# Mutating a minibinder against an HTH psq-type domain-containing protein

Target sequence: MKQIEIAHRNSAIVKSAKEGHTIVEIAEIFSMNPRRIMSILKSARVKAKRPVHALESHLCQAIIQDLNLGLKQSDIARKYYVSRQYVSQIKFKYQSLKKQMNKPIIYM

Starting binder sequence: SLSELFNRLDNVHAIYANYKARYLRLKREGLMSPAEIREAEAMLRRMLRMMDMIVQMIRREEERQAQ

Here is the predicted structure of the unmutated complex.
Amino acid sequence: MKQIEIAHRNSAIVKSAKEGHTIVEIAEIFSMNPRRIMSILKSARVKAKRPVHALESHLCQAIIQDLNLGLKQSDIARKYYVSRQYVSQIKFKYQSLKKQMNKPIIYM
Amino acid sequence: SLSELFNRLDNVHAIYANYKARYLRLKREGLMSPAEIREAEAMLRRMLRMMDMIVQMIRREEERQAQ
């Protein structure tokens, strides 16, 4: 890809972020690795929109990080002022998604 | 660490990209039942959500390190 074509693409990526798209949405639009999108936007000093569930995403990510560190679910629930049932639901959903990501498309 | 998070993002994206490419090819060729299409699209959505989650973890860690 020529240098000028790369500059036009990167400008379009920056415009897409300014229009309110998330990193992953932009990666899909331009068929690019999300890591490269993050790098391009960082160089342009532009921040992409956070996902619609940004507050819940922040809390969910914090819970997942603490689960990965081996903290007890009851302690995590107390730390974040949520029910233990919610922490368990996050753990189950995260583990189920990881397991399903490793499944091939067997039926195809 | 940031290094581990970026590696995780790259790995999930690689799996997603391969899955999506195969899905699009089989769908275009008419080789998928409606049930198979529904299952594949649900999997694609779950992988997109996983990537969103990892990106936010990276951004949070970058913000922490910048303080």

All structures and binding outcomes here are computed predictions, and none has been measured.

## Leu9Phe

Q: How does Leu9Phe, in the binder's first helix, compare with the starting template?

A: It ranks far lower. Leu9 rests against target Pro34 and Arg35, whereas the variant cannot be placed reliably. A rigid ring may be too bulky here.

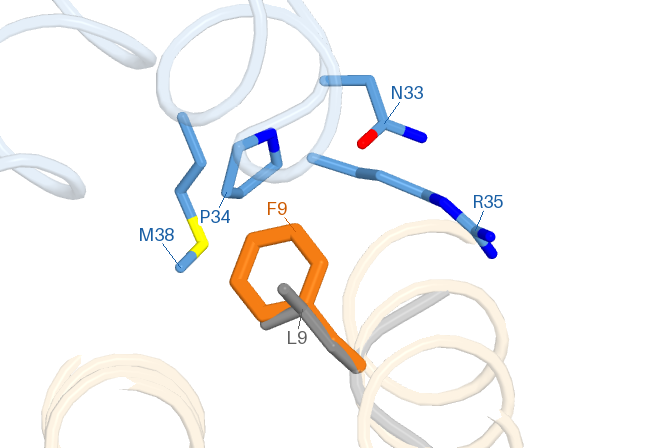
Leu9Phe is overlaid on the template's pose near target Pro34 and Arg35, with the old side chain gray, the new orange and target residues blue. Throughout, dashed lines are the polar contacts of just the one model drawn; the text goes by what most predictions agree on, which may be fewer bonds.

## Ala40Lys and Asp52Gln

Q: What do Ala40Lys and Asp52Gln do in the second helix?

A: They are predicted to diminish binding greatly. Ala40 has no lasting contact, while Asp52 lies against target Val24 and Pro51. Both mutations lengthen the side chain and shift the charge, and either could explain why no dependable pose emerges.

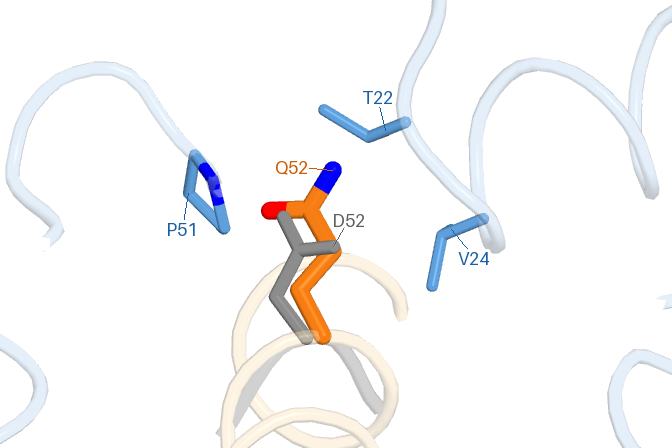
Asp52Gln is overlaid on the template's pose near target Val24 and Pro51.

## Glu39Asp and Arg60Lys

Q: How does a variant with second-helix Glu39Asp and Arg60Lys fare?

A: It ranks about level, so the template stays. Position 39 remains clear of the target. Arg60 leans on target His58, while lysine only grazes His58 and Gln61, and binder Arg22 picks up target Met108. Both mutations preserve charge, which may make them easy to tolerate.

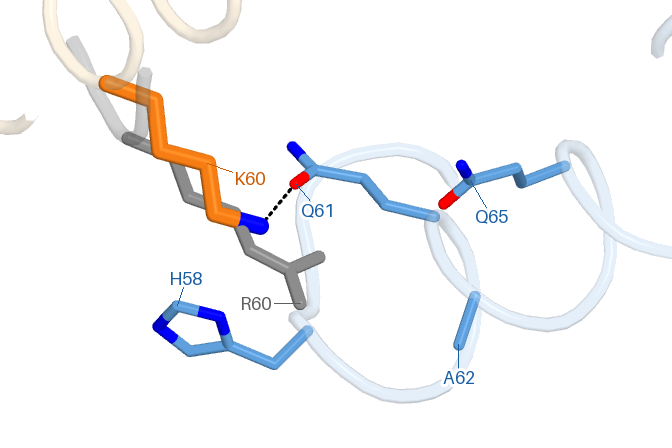
Arg60Lys appears with target His58 and Gln61.

## Tyr16Arg and Arg59Glu

Q: What follows from Tyr16Arg and Arg59Glu, one in each helix?

A: Predicted binding is essentially unchanged, and neither is kept. Tyr16's hydrogen bond and packing with target Glu28 become a salt bridge. Arg59 hydrogen-bonds to the backbone of target Ala48 but sits near the like-charged Arg50, with which Glu59 pairs instead. Binder Leu48 also loses target Glu28, so gains and losses may cancel.

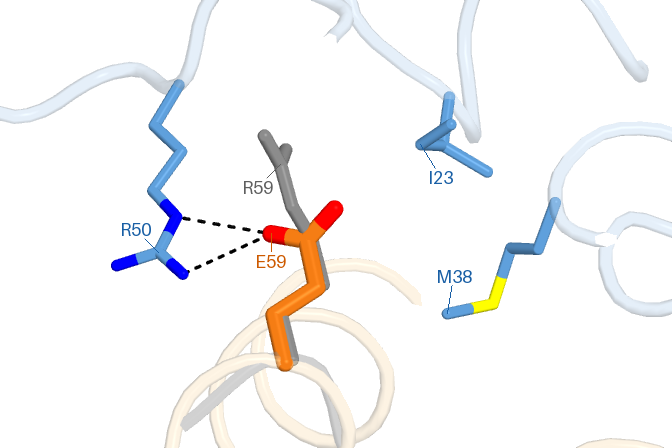
Arg59Glu appears near target Arg50, with the old binder overlaid on the new pose.

## Asp10Lys and Glu36Pro

Q: Where does a variant with Asp10Lys in the first helix and Glu36Pro in the second rank?

A: It ranks far lower. Asp10 forms a salt bridge with target Arg35, Glu36 has no stable contact, and the variant has no trustworthy pose. Lysine could repel Arg35, and proline could disturb the helix.

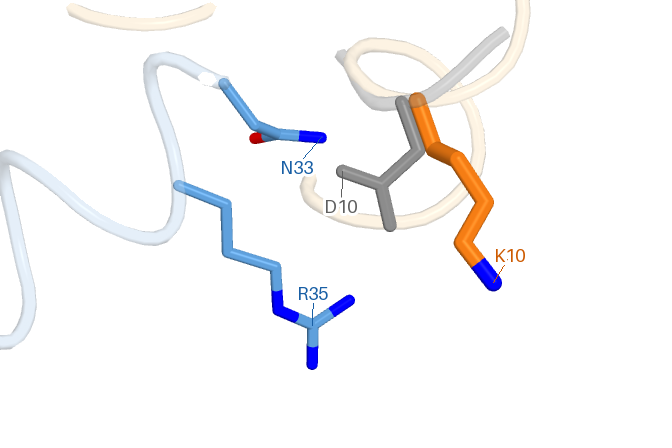
Asp10Lys is overlaid on the template's pose near target Asn33 and Arg35.

## Asp10Tyr and Ile15Met

Q: What is the effect of Asp10Tyr with Ile15Met, both in the first helix?

A: The variant is a much poorer predicted binder. Its placement is uncertain, but tyrosine cannot replace Asp10's ionic link to target Arg35. Ile15 only brushes target Met101 and Asn102, so the lost charge is the likelier cause.

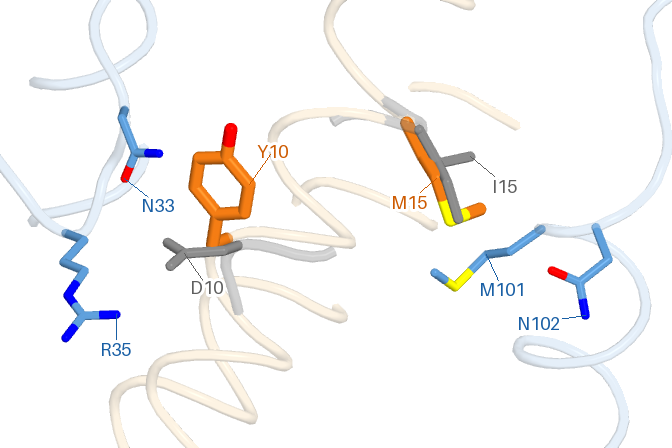
Asp10Tyr and Ile15Met are overlaid on the template's pose near target Arg35, Met101 and Asn102.

## Leu9Ala and Met51Phe

Q: How do Leu9Ala and the second-helix mutation Met51Phe fare together?

A: They are far inferior by the score, with no reliable pose. Alanine would reduce Leu9's coverage of target Pro34 and Arg35. Phenylalanine adds bulk where Met51 skims target Val24 and Pro34. Either change could spoil the fit.

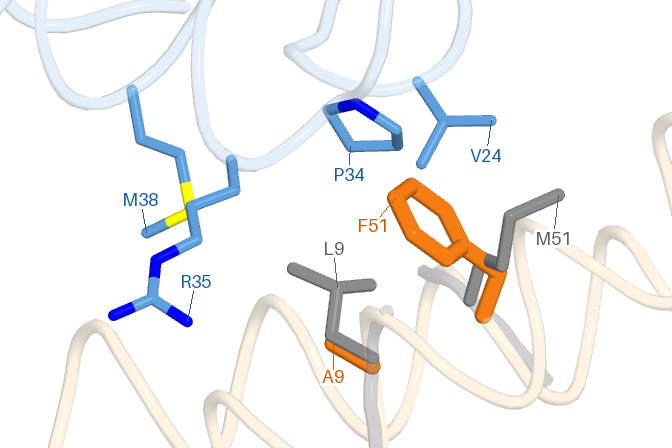
Leu9Ala and Met51Phe are overlaid on the template's pose near target Val24, Pro34 and Arg35.

## Asp10Ala

Q: What does Asp10Ala do alone?

A: A much weaker binder is expected, and no convincing pose is found. Alanine suits a helix and adds no bulk, so the loss probably reflects the missing carboxylate opposite target Arg35.

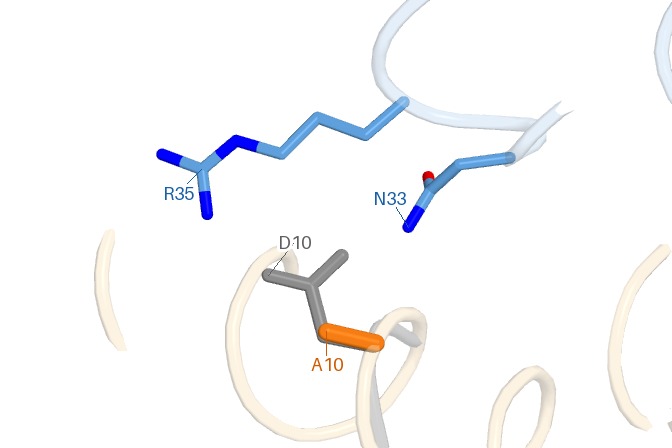
Asp10Ala is overlaid on the template's pose near target Asn33 and Arg35.

## His13Phe and Arg59His

Q: What comes of His13Phe and Arg59His, one in each helix?

A: They are predicted to boost binding, and the variant becomes the template. His13 contacts target Asn33 and Pro34, and the more hydrophobic phenylalanine also reaches Met32. His59 gives up the hydrogen bond to target Ala48 and just grazes Met38, but removes a positive charge beside Arg50. Better packing, less repulsion or both could be responsible.

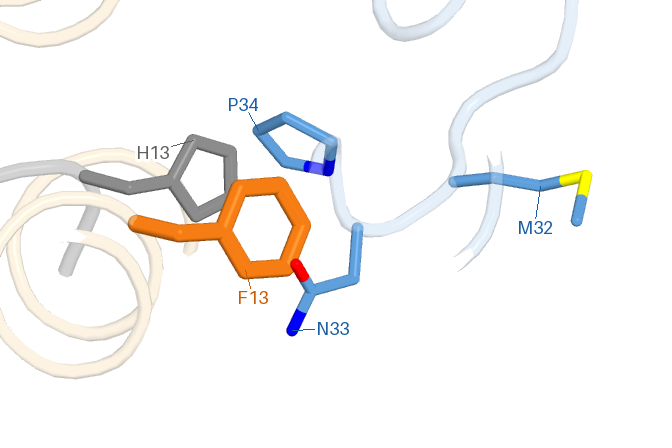
His13Phe appears with target Met32, Asn33 and Pro34.

## Met53Gln

Q: How does Met53Gln, in the second helix, compare with this template?

A: It ranks lower. Met53 sits against target Leu55, whereas glutamine finds no steady partner. The binder shifts, and its Arg46 leaves target Gln100. In this pose, a nonpolar contact appears useful at position 53.

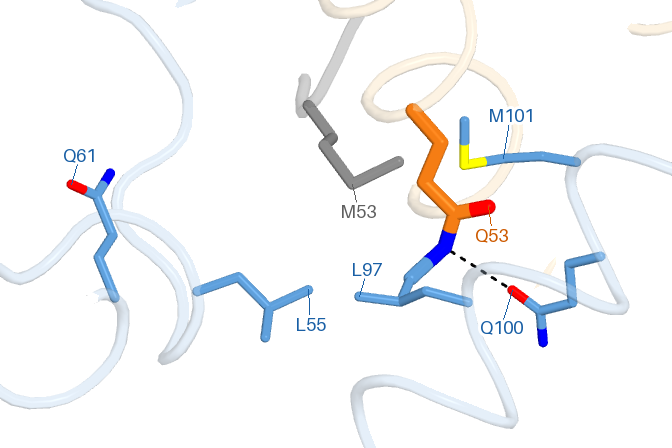
Met53Gln appears with target Leu55 and Gln100.

## Gln56Glu

Q: What does Gln56Glu change in the second helix?

A: The variant is expected to be a much stronger binder and becomes the template. Gln56 hydrogen-bonds to target Arg50 and touches Pro51, while the similarly sized glutamate forms a salt bridge with Arg50. The pose shifts, bringing binder His59 against Arg50 and separating binder Arg46 from target Gln100. Charge pairing plausibly drives the gain.

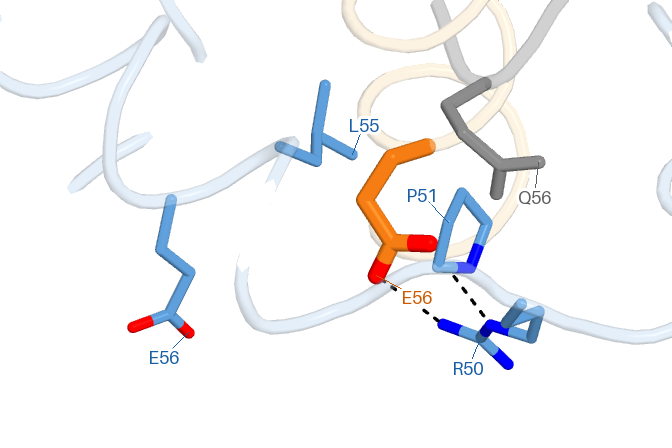
Gln56Glu appears with target Arg50 and Pro51.

## Tyr19Val and Val55Phe

Q: How does Tyr19Val in the first helix fare with Val55Phe in the second?

A: The pair ranks far lower. Neither residue at position 19 holds a contact. Val55 meets target Ile23 and Met38, and phenylalanine adds Val24 and Pro34. The binder moves, with Phe6 reaching target Met38 and Glu62 pairing with target Lys42. However, Leu9 loses target Pro34 and Arg35, and Asp10 loses a hydrogen bond to target Asn33. The larger ring may pry the first helix away.

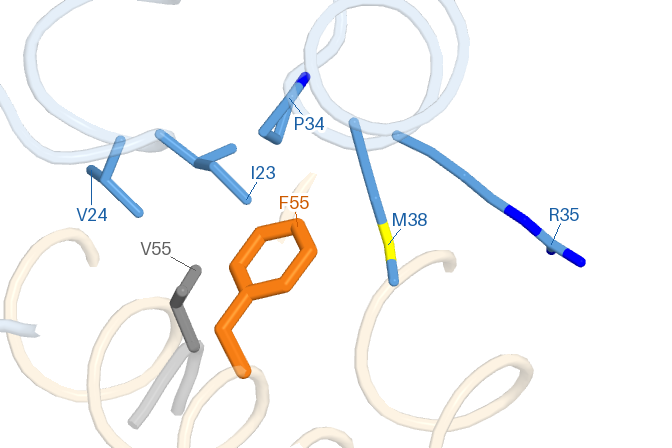
Val55Phe appears with target Ile23, Val24, Pro34 and Met38.

## Met53Gln and Met57Gln

Q: What happens when Met53Gln accompanies Met57Gln in the second helix?

A: This variant is superior by the score and becomes the template. Neither methionine has a steady contact in the Glu56 template, so Met53 no longer has its hold on target Leu55 to lose. The pose shifts, with Gln53 brushing target Ala54 and Gln57 staying free. Polar side chains may suit these positions now, though the contacts do not explain the gain.

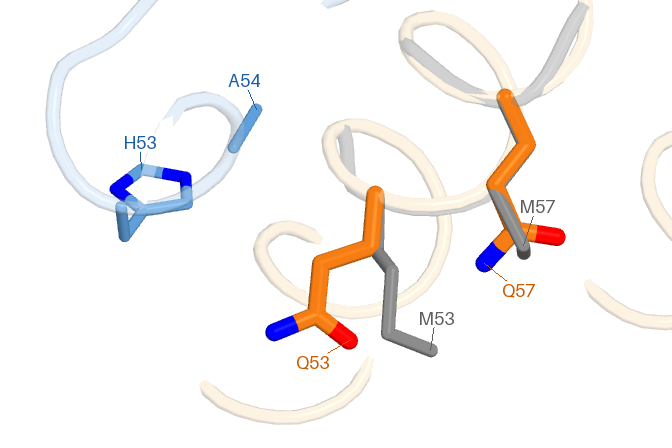
Met53Gln and Met57Gln appear near target His53 and Ala54, with the old binder overlaid on the new pose.

## Phe6Met and Phe13Asp

Q: What do Phe6Met and Phe13Asp do in the first helix?

A: Predicted binding diminishes sharply, and no reliable pose remains. Phe6 lies against target Arg35, and Phe13 covers Met32, Asn33 and Pro34. Aspartate seems ill suited to that largely nonpolar patch, but either mutation could contribute.

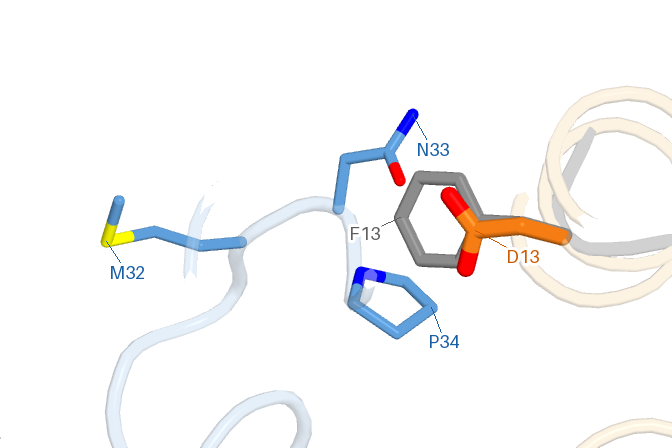
Phe13Asp is overlaid on the template's pose near target Met32, Asn33 and Pro34.

## Phe6Met and Arg45His

Q: How does Phe6Met fare with second-helix Arg45His?

A: This is a far poorer predicted binder. Met6 still touches target Arg35, and position 45 has no lasting contact before or after, so contacts offer little explanation. A ring may suit arginine's flat, charged group better, although Phe6Met is never tested alone.

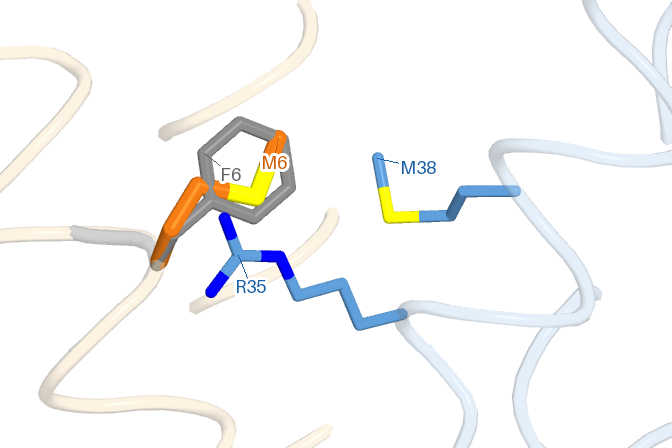
Phe6Met appears near target Arg35 and Met38, with the old binder overlaid on the new pose.

## Asp10Ser

Q: What is the outcome of Asp10Ser?

A: It is far inferior by the score. Asp10 hydrogen-bonds to target Asn33 and pairs with Arg35, while the serine variant has no dependable pose. A small polar group apparently cannot stand in for the negative charge.

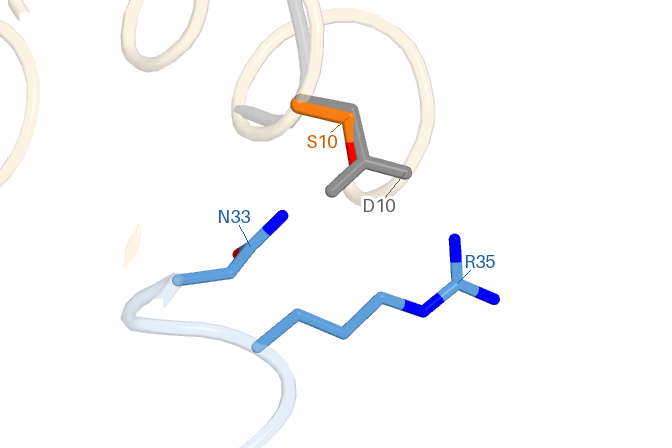
Asp10Ser is overlaid on the template's pose near target Asn33 and Arg35.

## What this target wants from a binder

The best design carries His13Phe, Met53Gln, Gln56Glu, Met57Gln and Arg59His. It ranks far higher than the start, with a confidently predicted interface.

Final binder sequence: SLSELFNRLDNVFAIYANYKARYLRLKREGLMSPAEIREAEAMLRRMLRMMDQIVEQIHREEERQAQ

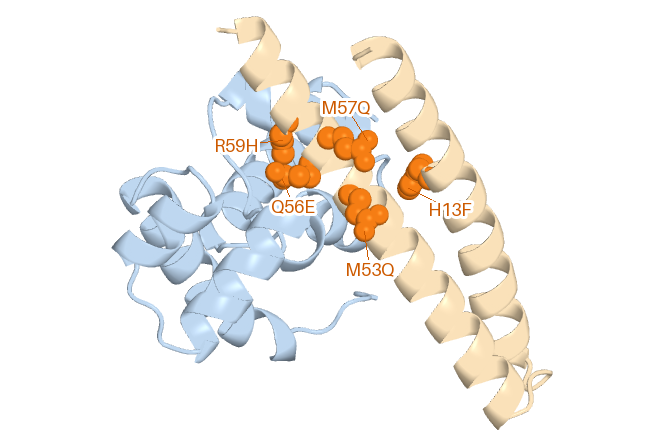
The final complex shows the target in pale blue, the binder in pale orange and the mutated side chains as orange spheres.

The predictions favor acidic binder residues facing the target's arginines: Asp10 at Arg35, and Glu56 at Arg50, accompanied by Glu63. Around Asp10, they favor Leu9 and the rings of Phe6 and Phe13, covering the target from Met32 to Arg35. A compact Val55 suits target Ile23 and Met38. Glutamines at binder positions 53 and 57 are favored together in the Glu56 design.

In the final model, binder Tyr16 and Lys20 also engage target Glu28, Asp52 hydrogen-bonds to target His53, and Leu48 meets target Val24 and Ile106, though no variant isolates their value.

The predictions argue most clearly against removing the charge at binder position 10 or placing phenylalanine at 9. Paired mutations also caution against shrinking Leu9, making position 13 acidic, or enlarging Val55 at the expense of the first helix's contacts.